Scientist: A tryptophan on one strand of the target marks this site. The target is a thiamine phosphate synthase/TenI domain-containing protein from Bacillaceae, and the binder is a nanobody.

Target: MKLHLVTDGKHSSDLLISILADVHRYADAIHIREKDRSAGELAELVEILARKGVPKSKLIMNGRVDAAVRSGLAKVQLPAHGLPVKFVKEHYPYLGAGCSVHSVKEAIDREKDGADWLIAGHVFQTDSKNGLEPKGISFLQTICESVSIPVYAIGGVAPDVLPELKKLKVAGAAVMSYVFSADKPVDAAKELARKLKGGTADEDIL

Starting binder: DVQLQESGGGLVQAGGSLRLSCAASGSISDQLFTGWWRQAPGKEREFVARINSKPRSYLADSVKGRFTISIDSAENTLALQMNRLKPEDTAVYYCFALDWDEYWGQGTQVTVSS

Predicted starting complex, target first:
Amino acid sequence: MKLHLVTDGKHSSDLLISILADVHRYADAIHIREKDRSAGELAELVEILARKGVPKSKLIMNGRVDAAVRSGLAKVQLPAHGLPVKFVKEHYPYLGAGCSVHSVKEAIDREKDGADWLIAGHVFQTDSKNGLEPKGISFLQTICESVSIPVYAIGGVAPDVLPELKKLKVAGAAVMSYVFSADKPVDAAKELARKLKGGTADEDIL
Amino acid sequence: DVQLQESGGGLVQAGGSLRLSCAASGSISDQLFTGWWRQAPGKEREFVARINSKPRSYLADSVKGRFTISIDSAENTLALQMNRLKPEDTAVYYCFALDWDEYWGQGTQVTVSS
């Protein structure tokens, strides 16, 4: 299973750059979700990350197609109420485009419109979604049975729920607060990566 | 890891056709999509076409109606059929696969003489 990390918009540029320079080694993708930054600020962030050794191929711009194009990124993640994926595919066919979905109907419609992957949520209970009921495993399973493109779980993903996700046909998980709100984001990301790989890493290395 | 190897490039007269092929060491259908880019001398690399395993394809405006992209799942190959070739189609053509990593072939030269 693949690990996606999603930034939470709560870190200064210097701190965020420091975190991502380390955690990228444990992730398959990093979604830059920084709502309060301009396209120019996002492009500068991407260039600094690249100079710090974060491959641009691991970077996914959330929502800001203009910033993705300016930065030479290959992938975007489209929020549920953002630019339609059909529009993005028509005008930027070279971009990989994922869609955030919150229902089975949305998942089916986004695939029909040309989405390359889906992030479905929120699946589990999480403190960052105050007052919202989680969608649960059956929601995620129904999406995986209804579409043929990769599906990633988001919302309340932590090490204790990973065995349950492994029983499904999900392509992986997207994690925001477990990593970016942790005291030690690198340790949190490393733990998730190891458990998604099946818990063979450190014991087999020794 | 996916290794990509192009074949089928060469010299062709304007108005002619070529078929490029790309063999992959790993499953093409496991990629988000696969495709073709090209680079003419002194120019930046440009998008030509992409396709996924469903299949759904997208082509650059400059090649629509002339080029066709396809996947052969049984042979695990990607193909680009290029018809009505023009001198401006002269470039090195690169096979490309996108997963959460990017994979590129070594390139194959296509030269279209007037």
């Amino acid at each position: 299973m693949k690990l996606h990390l999603v930034t939470d918009g709560k870190h200064s540029s210097d701190l965020l750059i420091s975190i991502l320079a380390d955690v990228h080694r444990y992730a398959d993708a990093i979604h830059i979700r920084e709502k309060d930054r301009s396209a120019g600020e996002l492009a500068e962030l991407v260039e600094i990350l690249a100079r710090k050794g974060v491959p641009k191929s691991k970077l996914i711009m959330n929502g800001r197609v203009d910033a993705a194009v300016r930065s030479g990124l290959a992938k975007v993640q489209l929020p549920a109420h953002g630019l339609p994926v059909k529009f993005v595919k028509e005008h930027y066919p070279y971009l990989g485009a994922g869609c955030s979905v919150h229902s089975v109907k949305e998942a089916i419609d986004r695939e029909k419109d040309g989405a390359d992957w889906l992030i479905a949520g929120h699946v589990f209970q999480t403190d960052s979604k105050n007052g919202l009921e989680p969608k649960g495993i059956s929601f995620l399973q129904t999406i995986c049975e209804s579409v043929s493109i990769p599906v990633y779980a988001i919302g309340g993903v932590a090490p204790d729920v990973l065995p349950e996700l492994k029983k499904l046909k999900v392509a992986g998980a997207a994690v925001m607060s477990y990593v970016f709100s942790a005291d030690k984001p690198v340790d949190a990301a490393k733990e998730l990566a190891r458990k998604l790989k099946g818990g063979t890493a450190d014991e087999d290395i020794l | 890891d996916v290794q990509l190897q192009e074949s089928g490039g060469g010299l062709v007269q304007a108005g002619g056709s070529l078929r490029l092929s790309c063999a992959a060491s790993g499953s093409i259908s496991d990629q988000l999509f696969t495709g073709w880019w090209r680079q003419a001398p002194g120019k930046e690399r440009e998008f030509v076409a992409r396709i996924n395993s469903k299949p759904r394809s997208y082509l650059a405006d400059s090649v629509k109606g002339r080029f066709t992209i396809s996947i052969d799942s049984a042979e695990n190959t990607l193909a680009l059929q290029m018809n009505r070739l023009k001198p401006e189609d002269t470039a090195v053509y690169y096979c490309f696969a996108l997963d959460w990593d990017e994979y590129w072939g070594q390139g194959t030269q296509v030269t279209v003489s007037s």

Colleague: Every structure and outcome here is a computed prediction, with no assay behind it. Numbering is sequential along each chain, not an antibody scheme.

Scientist: The first trial puts tryptophan in place of the binder's Phe33 and phenylalanine in place of Tyr58. What happens?

Colleague: Phe33, in CDR1, rests against target Leu95, Gly96 and Asp116; Tyr58, in CDR2, against target Lys89 and Pro93. The variant scores far below the parent sequence, the best design so far, and has no reliable pose.

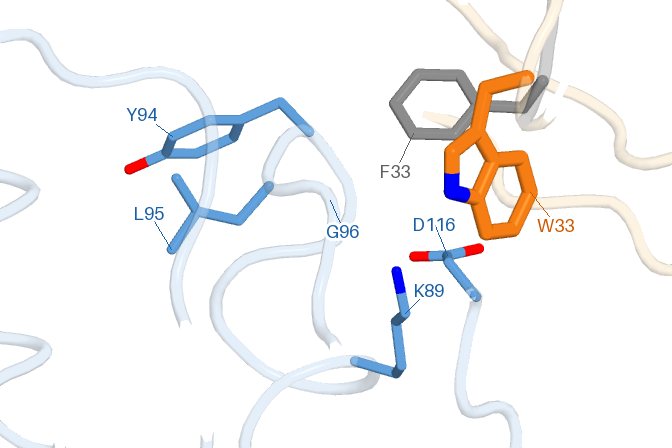
Tryptophan in place of Phe33, overlaid on the earlier pose near target Leu95, Gly96 and Asp116, with the old side chain gray, the new orange and target residues blue. The close-ups each come from a single predicted structure, whose polar contacts are dashed; a bond that most other predictions lack is treated as absent in the text.

Scientist: What about tryptophan in place of Phe33, alanine in place of Ser53 and methionine in place of Leu98?

Colleague: Ser53, in CDR2, has no steady contact; Leu98, in CDR3, meets target Lys75. This is a much poorer predicted binder, with uncertain placement.

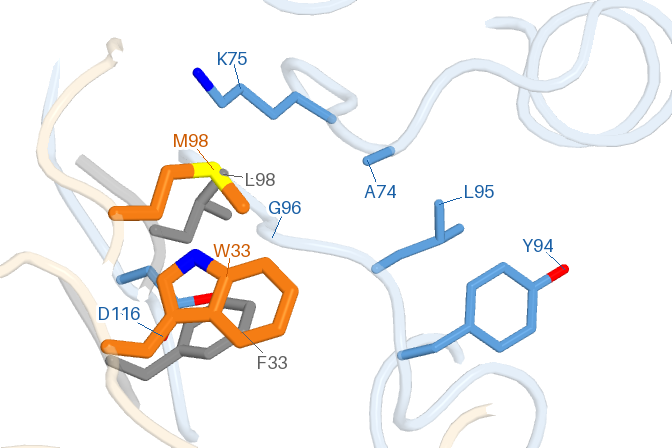
Tryptophan in place of Phe33 and methionine in place of Leu98, near target Lys75 and Gly96.

Scientist: And tryptophan in place of Phe33 with glycine in place of Asp101?

Colleague: Asp101, in CDR3, lacks a consistent partner. The modelled interaction gets much weaker, leaving no trustworthy contacts.

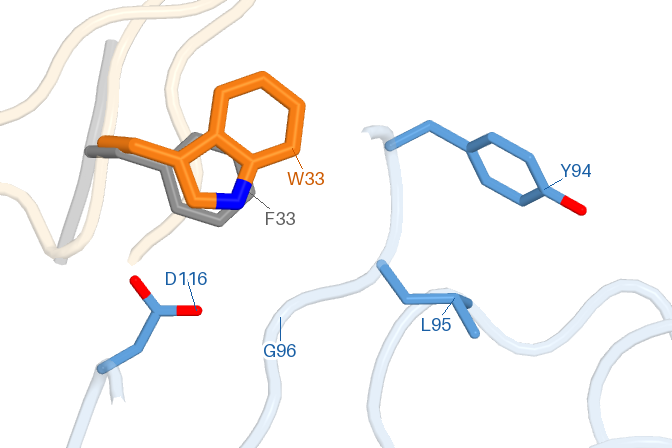
Tryptophan in place of Phe33, near target Tyr94, Leu95, Gly96 and Asp116.

Scientist: Phenylalanine in place of both Gln31 and Tyr58, plus tryptophan in place of Phe33?

Colleague: Gln31, in CDR1, makes no lasting contact. The combination is predicted to be very harmful, and its pose is unresolved.

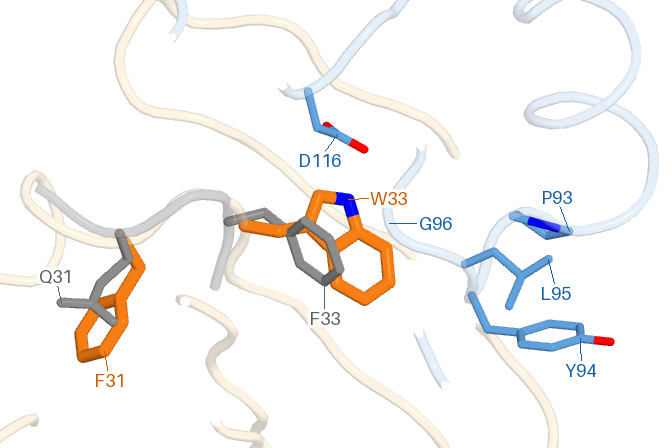
Tryptophan in place of Phe33 and phenylalanine in place of Gln31, near target Pro93 through Gly96.

Scientist: Suppose tryptophan in place of Phe33 comes with threonine in place of Ser57.

Colleague: Ser57, in CDR2, has no regular partner. The pair scores far below the parent sequence, without a dependable pose.

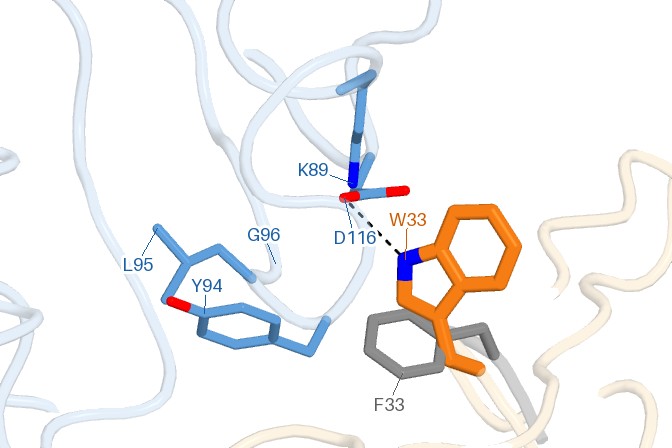
Tryptophan in place of Phe33, near target Lys89, Gly96 and Asp116.

Scientist: How about tyrosine in place of Phe33, lysine in place of Arg50 and histidine in place of Tyr58?

Colleague: Arg50, in CDR2, forms a salt bridge with target Asp116 and hydrogen bonds to the target's Pro93 and Leu95 backbone, despite its positive Lys89 nearby. The modelled interaction gets far weaker. Without a credible pose, I can't apportion blame.

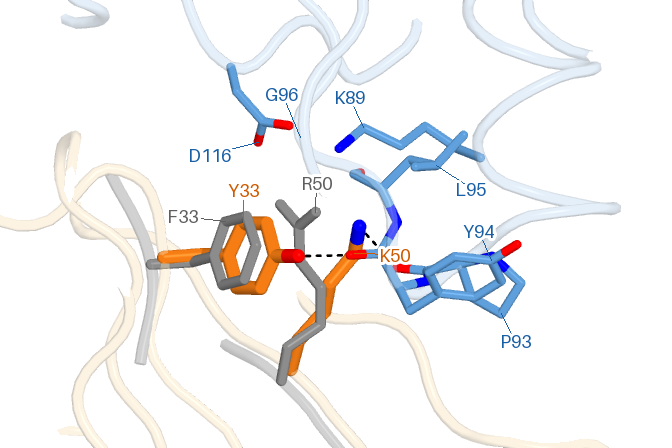
Lysine in place of Arg50 and tyrosine in place of Phe33, near target Pro93, Leu95 and Asp116.

Scientist: Valine in place of Leu32, tryptophan in place of Arg50 and histidine in place of Asp99?

Colleague: Leu32, in CDR1, lies against target Trp117 and Pro150. Asp99, in CDR3, pairs with target Lys2, while its backbone bonds to target Lys75. The result is a far poorer predicted binder, with no clear placement.

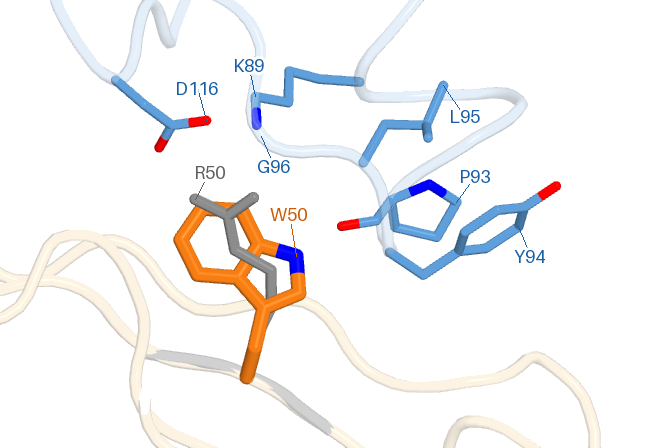
Tryptophan in place of Arg50, overlaid on the earlier pose near target Pro93, Leu95 and Asp116.

Scientist: And tyrosine in place of Arg50 with serine in place of Arg56?

Colleague: Arg56, in CDR2, bonds to the target's Glu111 and Lys112 backbone and touches its Gly114. These swaps are predicted to be very harmful, with no reliable pose. Perhaps none of the Arg50 replacements reproduces arginine's fan of hydrogen-bond donors, though none comes alone.

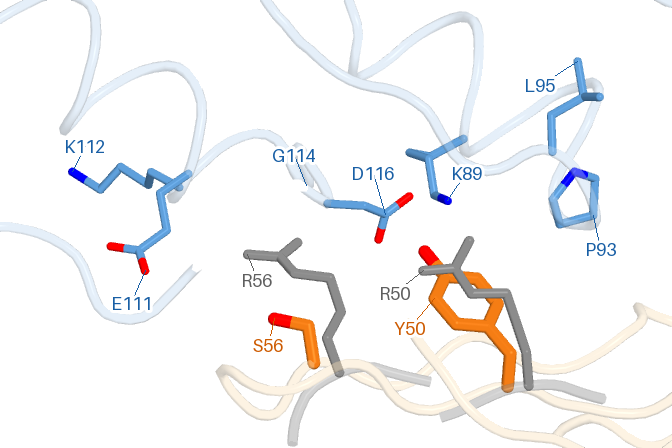
Tyrosine in place of Arg50 and serine in place of Arg56, near target Glu111, Lys112 and Asp116.

Scientist: What about alanine in place of Ser53 with glycine in place of Asp101?

Colleague: Neither old residue has a steady contact. This is a far better predicted binder and becomes the parent sequence. Gly101 grazes target Lys75, binder Glu102 gains target Ala74, and binder Trp100 loses target Ala29. Those contacts hardly explain the gain; glycine may let CDR3 settle differently.

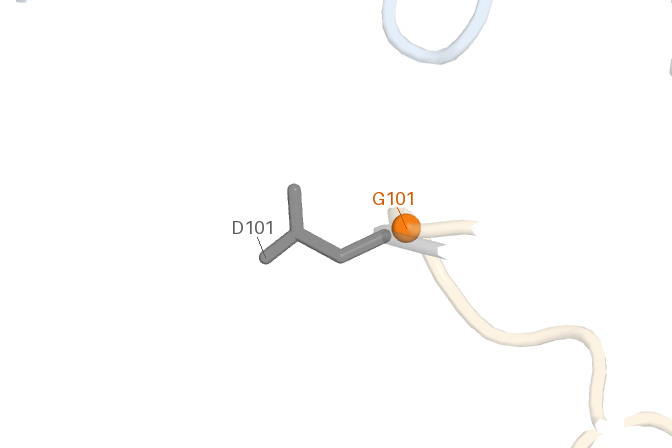
Glycine in place of Asp101, with no target residue close enough to draw.

Scientist: From there, tryptophan in place of Phe33 and arginine in place of Pro55?

Colleague: Phe33 still meets target Leu95, Gly96 and Asp116; Pro55, in CDR2, has no stable partner. The variant scores far below the parent sequence and cannot be placed confidently. Every Trp33 variant fares this way, suggesting the ring is too large, although it always accompanies other swaps.

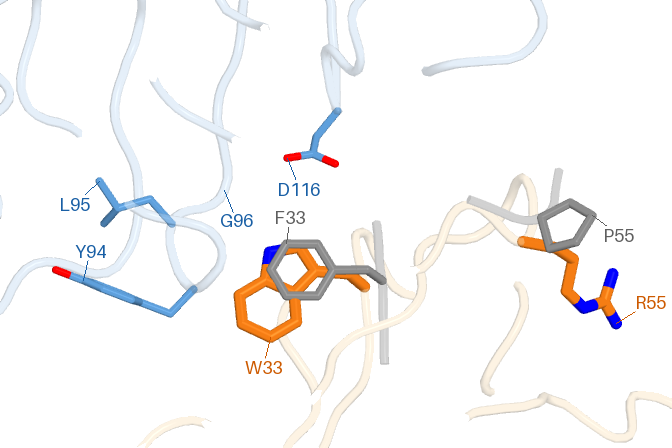
Tryptophan in place of Phe33 and arginine in place of Pro55, with target Gly96 and Asp116.

Scientist: Isoleucine in place of Leu32, phenylalanine in place of Tyr58 and methionine in place of Leu98?

Colleague: Leu32 touches target Trp117 and Pro150, Tyr58 target Lys89 and Pro93, and Leu98 target Lys75. The modelled interaction gets stronger, and all three carry forward. Ile32 now meets target Asp116, Phe58 meets target Lys89 and Gly114, and Met98 keeps its partner. Binder Asn52 gains hydrogen bonds to target Asp116 and the Ala115 backbone, perhaps outweighing binder Lys54's lost salt bridge to target Glu111. No single swap can take the credit.

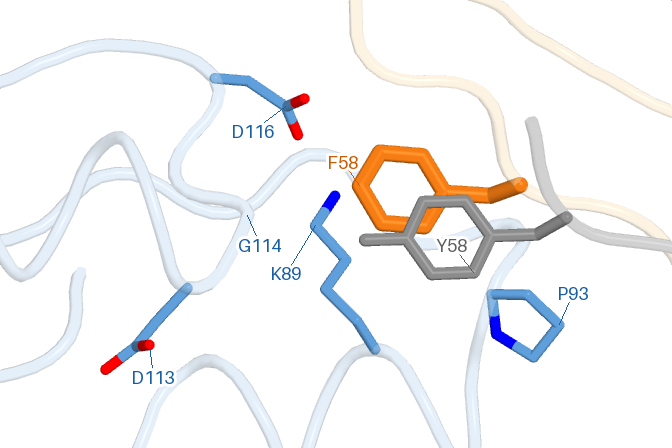
Phenylalanine in place of Tyr58, near target Lys89, Pro93 and Gly114.

Scientist: Then leucine in place of Ile32, glycine in place of Lys54 and alanine in place of Arg56?

Colleague: The old residues contact, respectively, the target's Asp116, Glu111 and Lys112 backbone. This is a poorer predicted binder. Leu32 returns to target Trp117 and Pro150, Gly54 only brushes the surface, and Ala56 meets target Gly114. Removing two positive side chains near target Glu111 may be the cost.

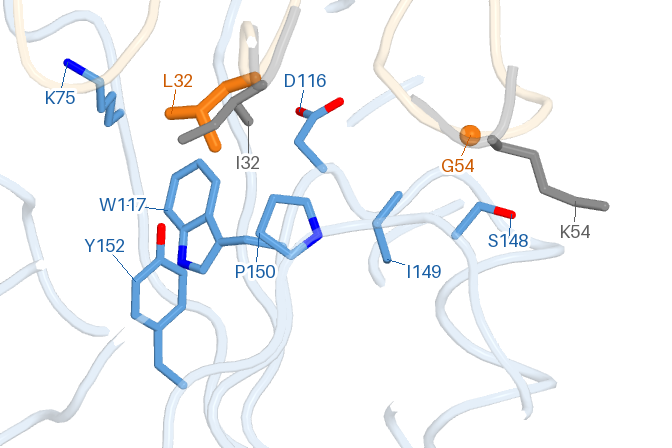
Leucine in place of Ile32 and glycine in place of Lys54, near target Trp117, Ser148 and Pro150.

Scientist: Lysine in place of Arg50 and threonine in place of Phe58?

Colleague: Arg50 has its earlier bonds and also touches target Tyr94; Phe58 lies against target Lys89 and Gly114. The pair is predicted to be very harmful. Thr58 shifts to target Pro93. Lys50 keeps the backbone bonds, but both it and binder Asn52 lose target Asp116, suggesting positive charge alone is insufficient.

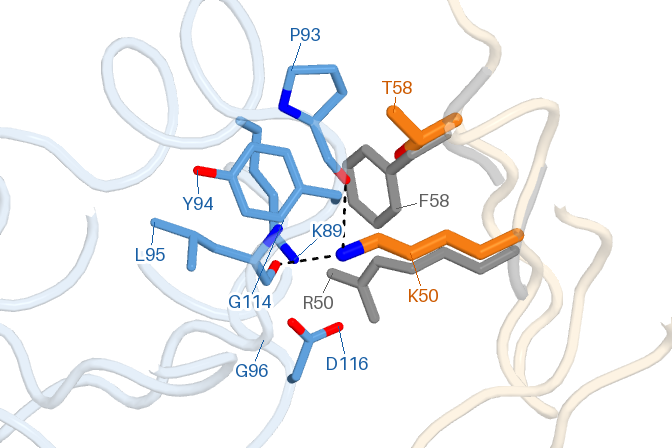
Lysine in place of Arg50 and threonine in place of Phe58, near target Lys89, Pro93 and Asp116.

Scientist: How about phenylalanine in place of Ile32 and tyrosine in place of Asp99?

Colleague: Ile32 touches target Asp116, and Asp99's backbone bonds to target Lys2. The modelled interaction gets much weaker. Phe32 adds target Trp117 and Pro150, and Tyr99's backbone bonds to target Lys75. Binder Arg50 loses its salt bridge, so the added bulk may displace the neighboring polar network.

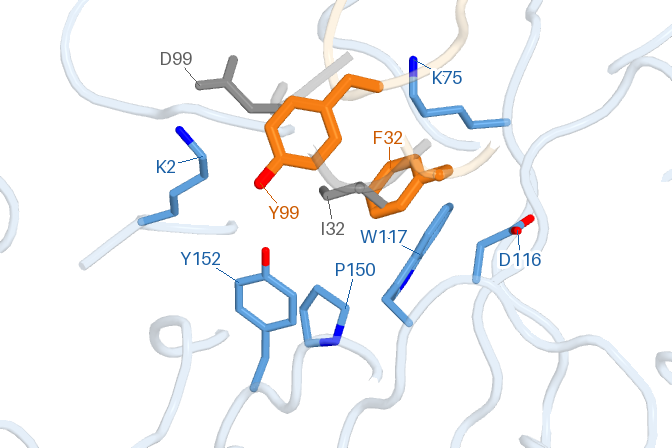
Phenylalanine in place of Ile32 and tyrosine in place of Asp99, near target Lys2, Lys75 and Trp117.

Scientist: Alanine in place of Arg56, leucine in place of Phe58 and tyrosine in place of Trp100?

Colleague: Trp100, in CDR3, nestles among target Lys2, His4, Asp28, Ala29, Ile60, Lys75, Trp117 and Tyr152, hydrogen bonding to the last. The variant scores far below the parent sequence. Tyr100 bonds to target His4 and Tyr152 but loses Ile60, Lys75 and Trp117, probably underfilling the pocket. Ala56 loses contact and Leu58 shifts toward target Pro93, which may contribute.

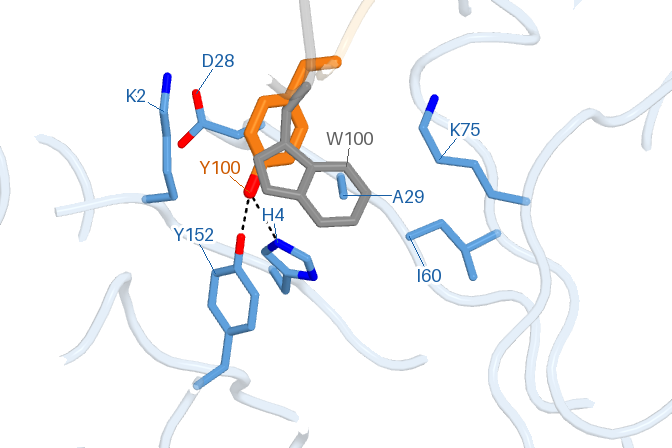
Tyrosine in place of Trp100, near target His4, Ile60, Lys75 and Tyr152.

Scientist: Aspartate in place of both Ile32 and Arg56, with proline in place of Leu59?

Colleague: The first two contact target Asp116 and Lys112; Leu59, in CDR2, skims target Pro93. This is a much poorer predicted binder. Asp32 pairs with target Lys75, while Asp56 and Pro59 make only glancing contact. Negative charges near target Asp116 and Glu111 may be repelled, and proline may strain the backbone.

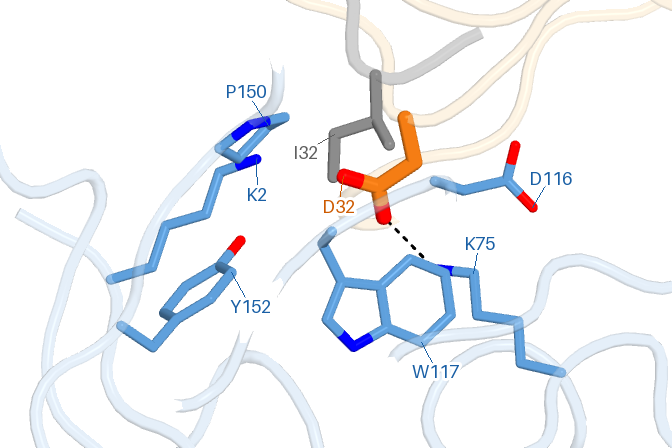
Aspartate in place of Ile32, near target Lys75, Asp116 and Trp117.

Scientist: And leucine in place of both Ala53 and Phe58?

Colleague: Ala53 brushes target Ser148 through Pro150; Phe58 meets target Lys89 and Gly114. The modelled interaction gets weaker. Leu53 finds no steady partner, and Leu58 trades target Gly114 for Pro93. Binder Asn52 loses its bond to target Ala115, so CDR2 may sit less snugly, despite binder Lys54 regaining its salt bridge.

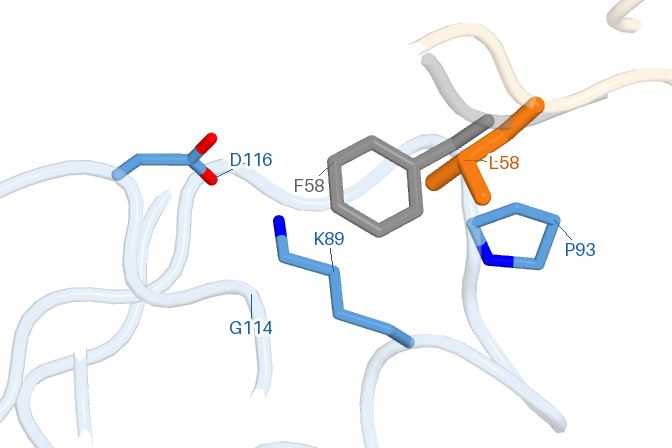
Leucine in place of Phe58, near target Lys89, Pro93 and Gly114.

Scientist: Which design comes out best?

Colleague: The one carrying Ile32, Ala53, Phe58, Met98 and Gly101. It scores far above the start, with a confidently predicted interface.

Final binder: DVQLQESGGGLVQAGGSLRLSCAASGSISDQIFTGWWRQAPGKEREFVARINAKPRSFLADSVKGRFTISIDSAENTLALQMNRLKPEDTAVYYCFAMDWGEYWGQGTQVTVSS

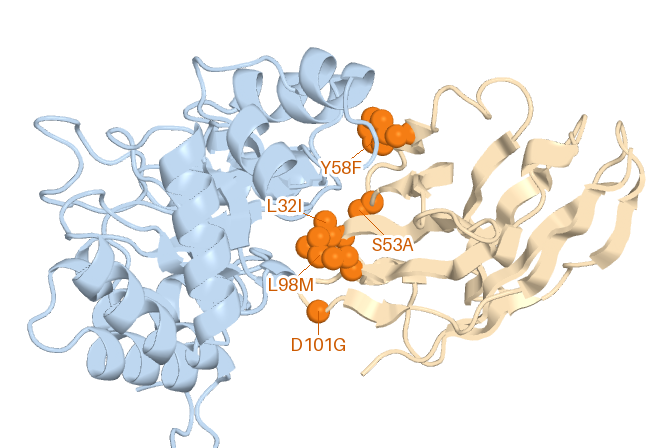
The final complex, target pale blue and binder pale orange, with side chains that differ from the start as orange spheres.

Scientist: So what does this target want?

Colleague: The predictions favor a binder with Trp100 filling the pocket beside target Trp117, Phe33 against target Gly96, and Arg50 and Asn52 bonding to target Asp116 and nearby backbone. Framework aromatics Trp37 and Phe47 cover target Tyr94. They also favor medium hydrophobic side chains at binder positions 32 and 98, phenylalanine at 58, positive residues at 54 and 56, and small ones at 53 and 101. They disfavor enlarging Phe33, replacing Arg50, shrinking Trp100, or adding acids at 32 and 56. Since the swaps come in groups, each preference remains an inference.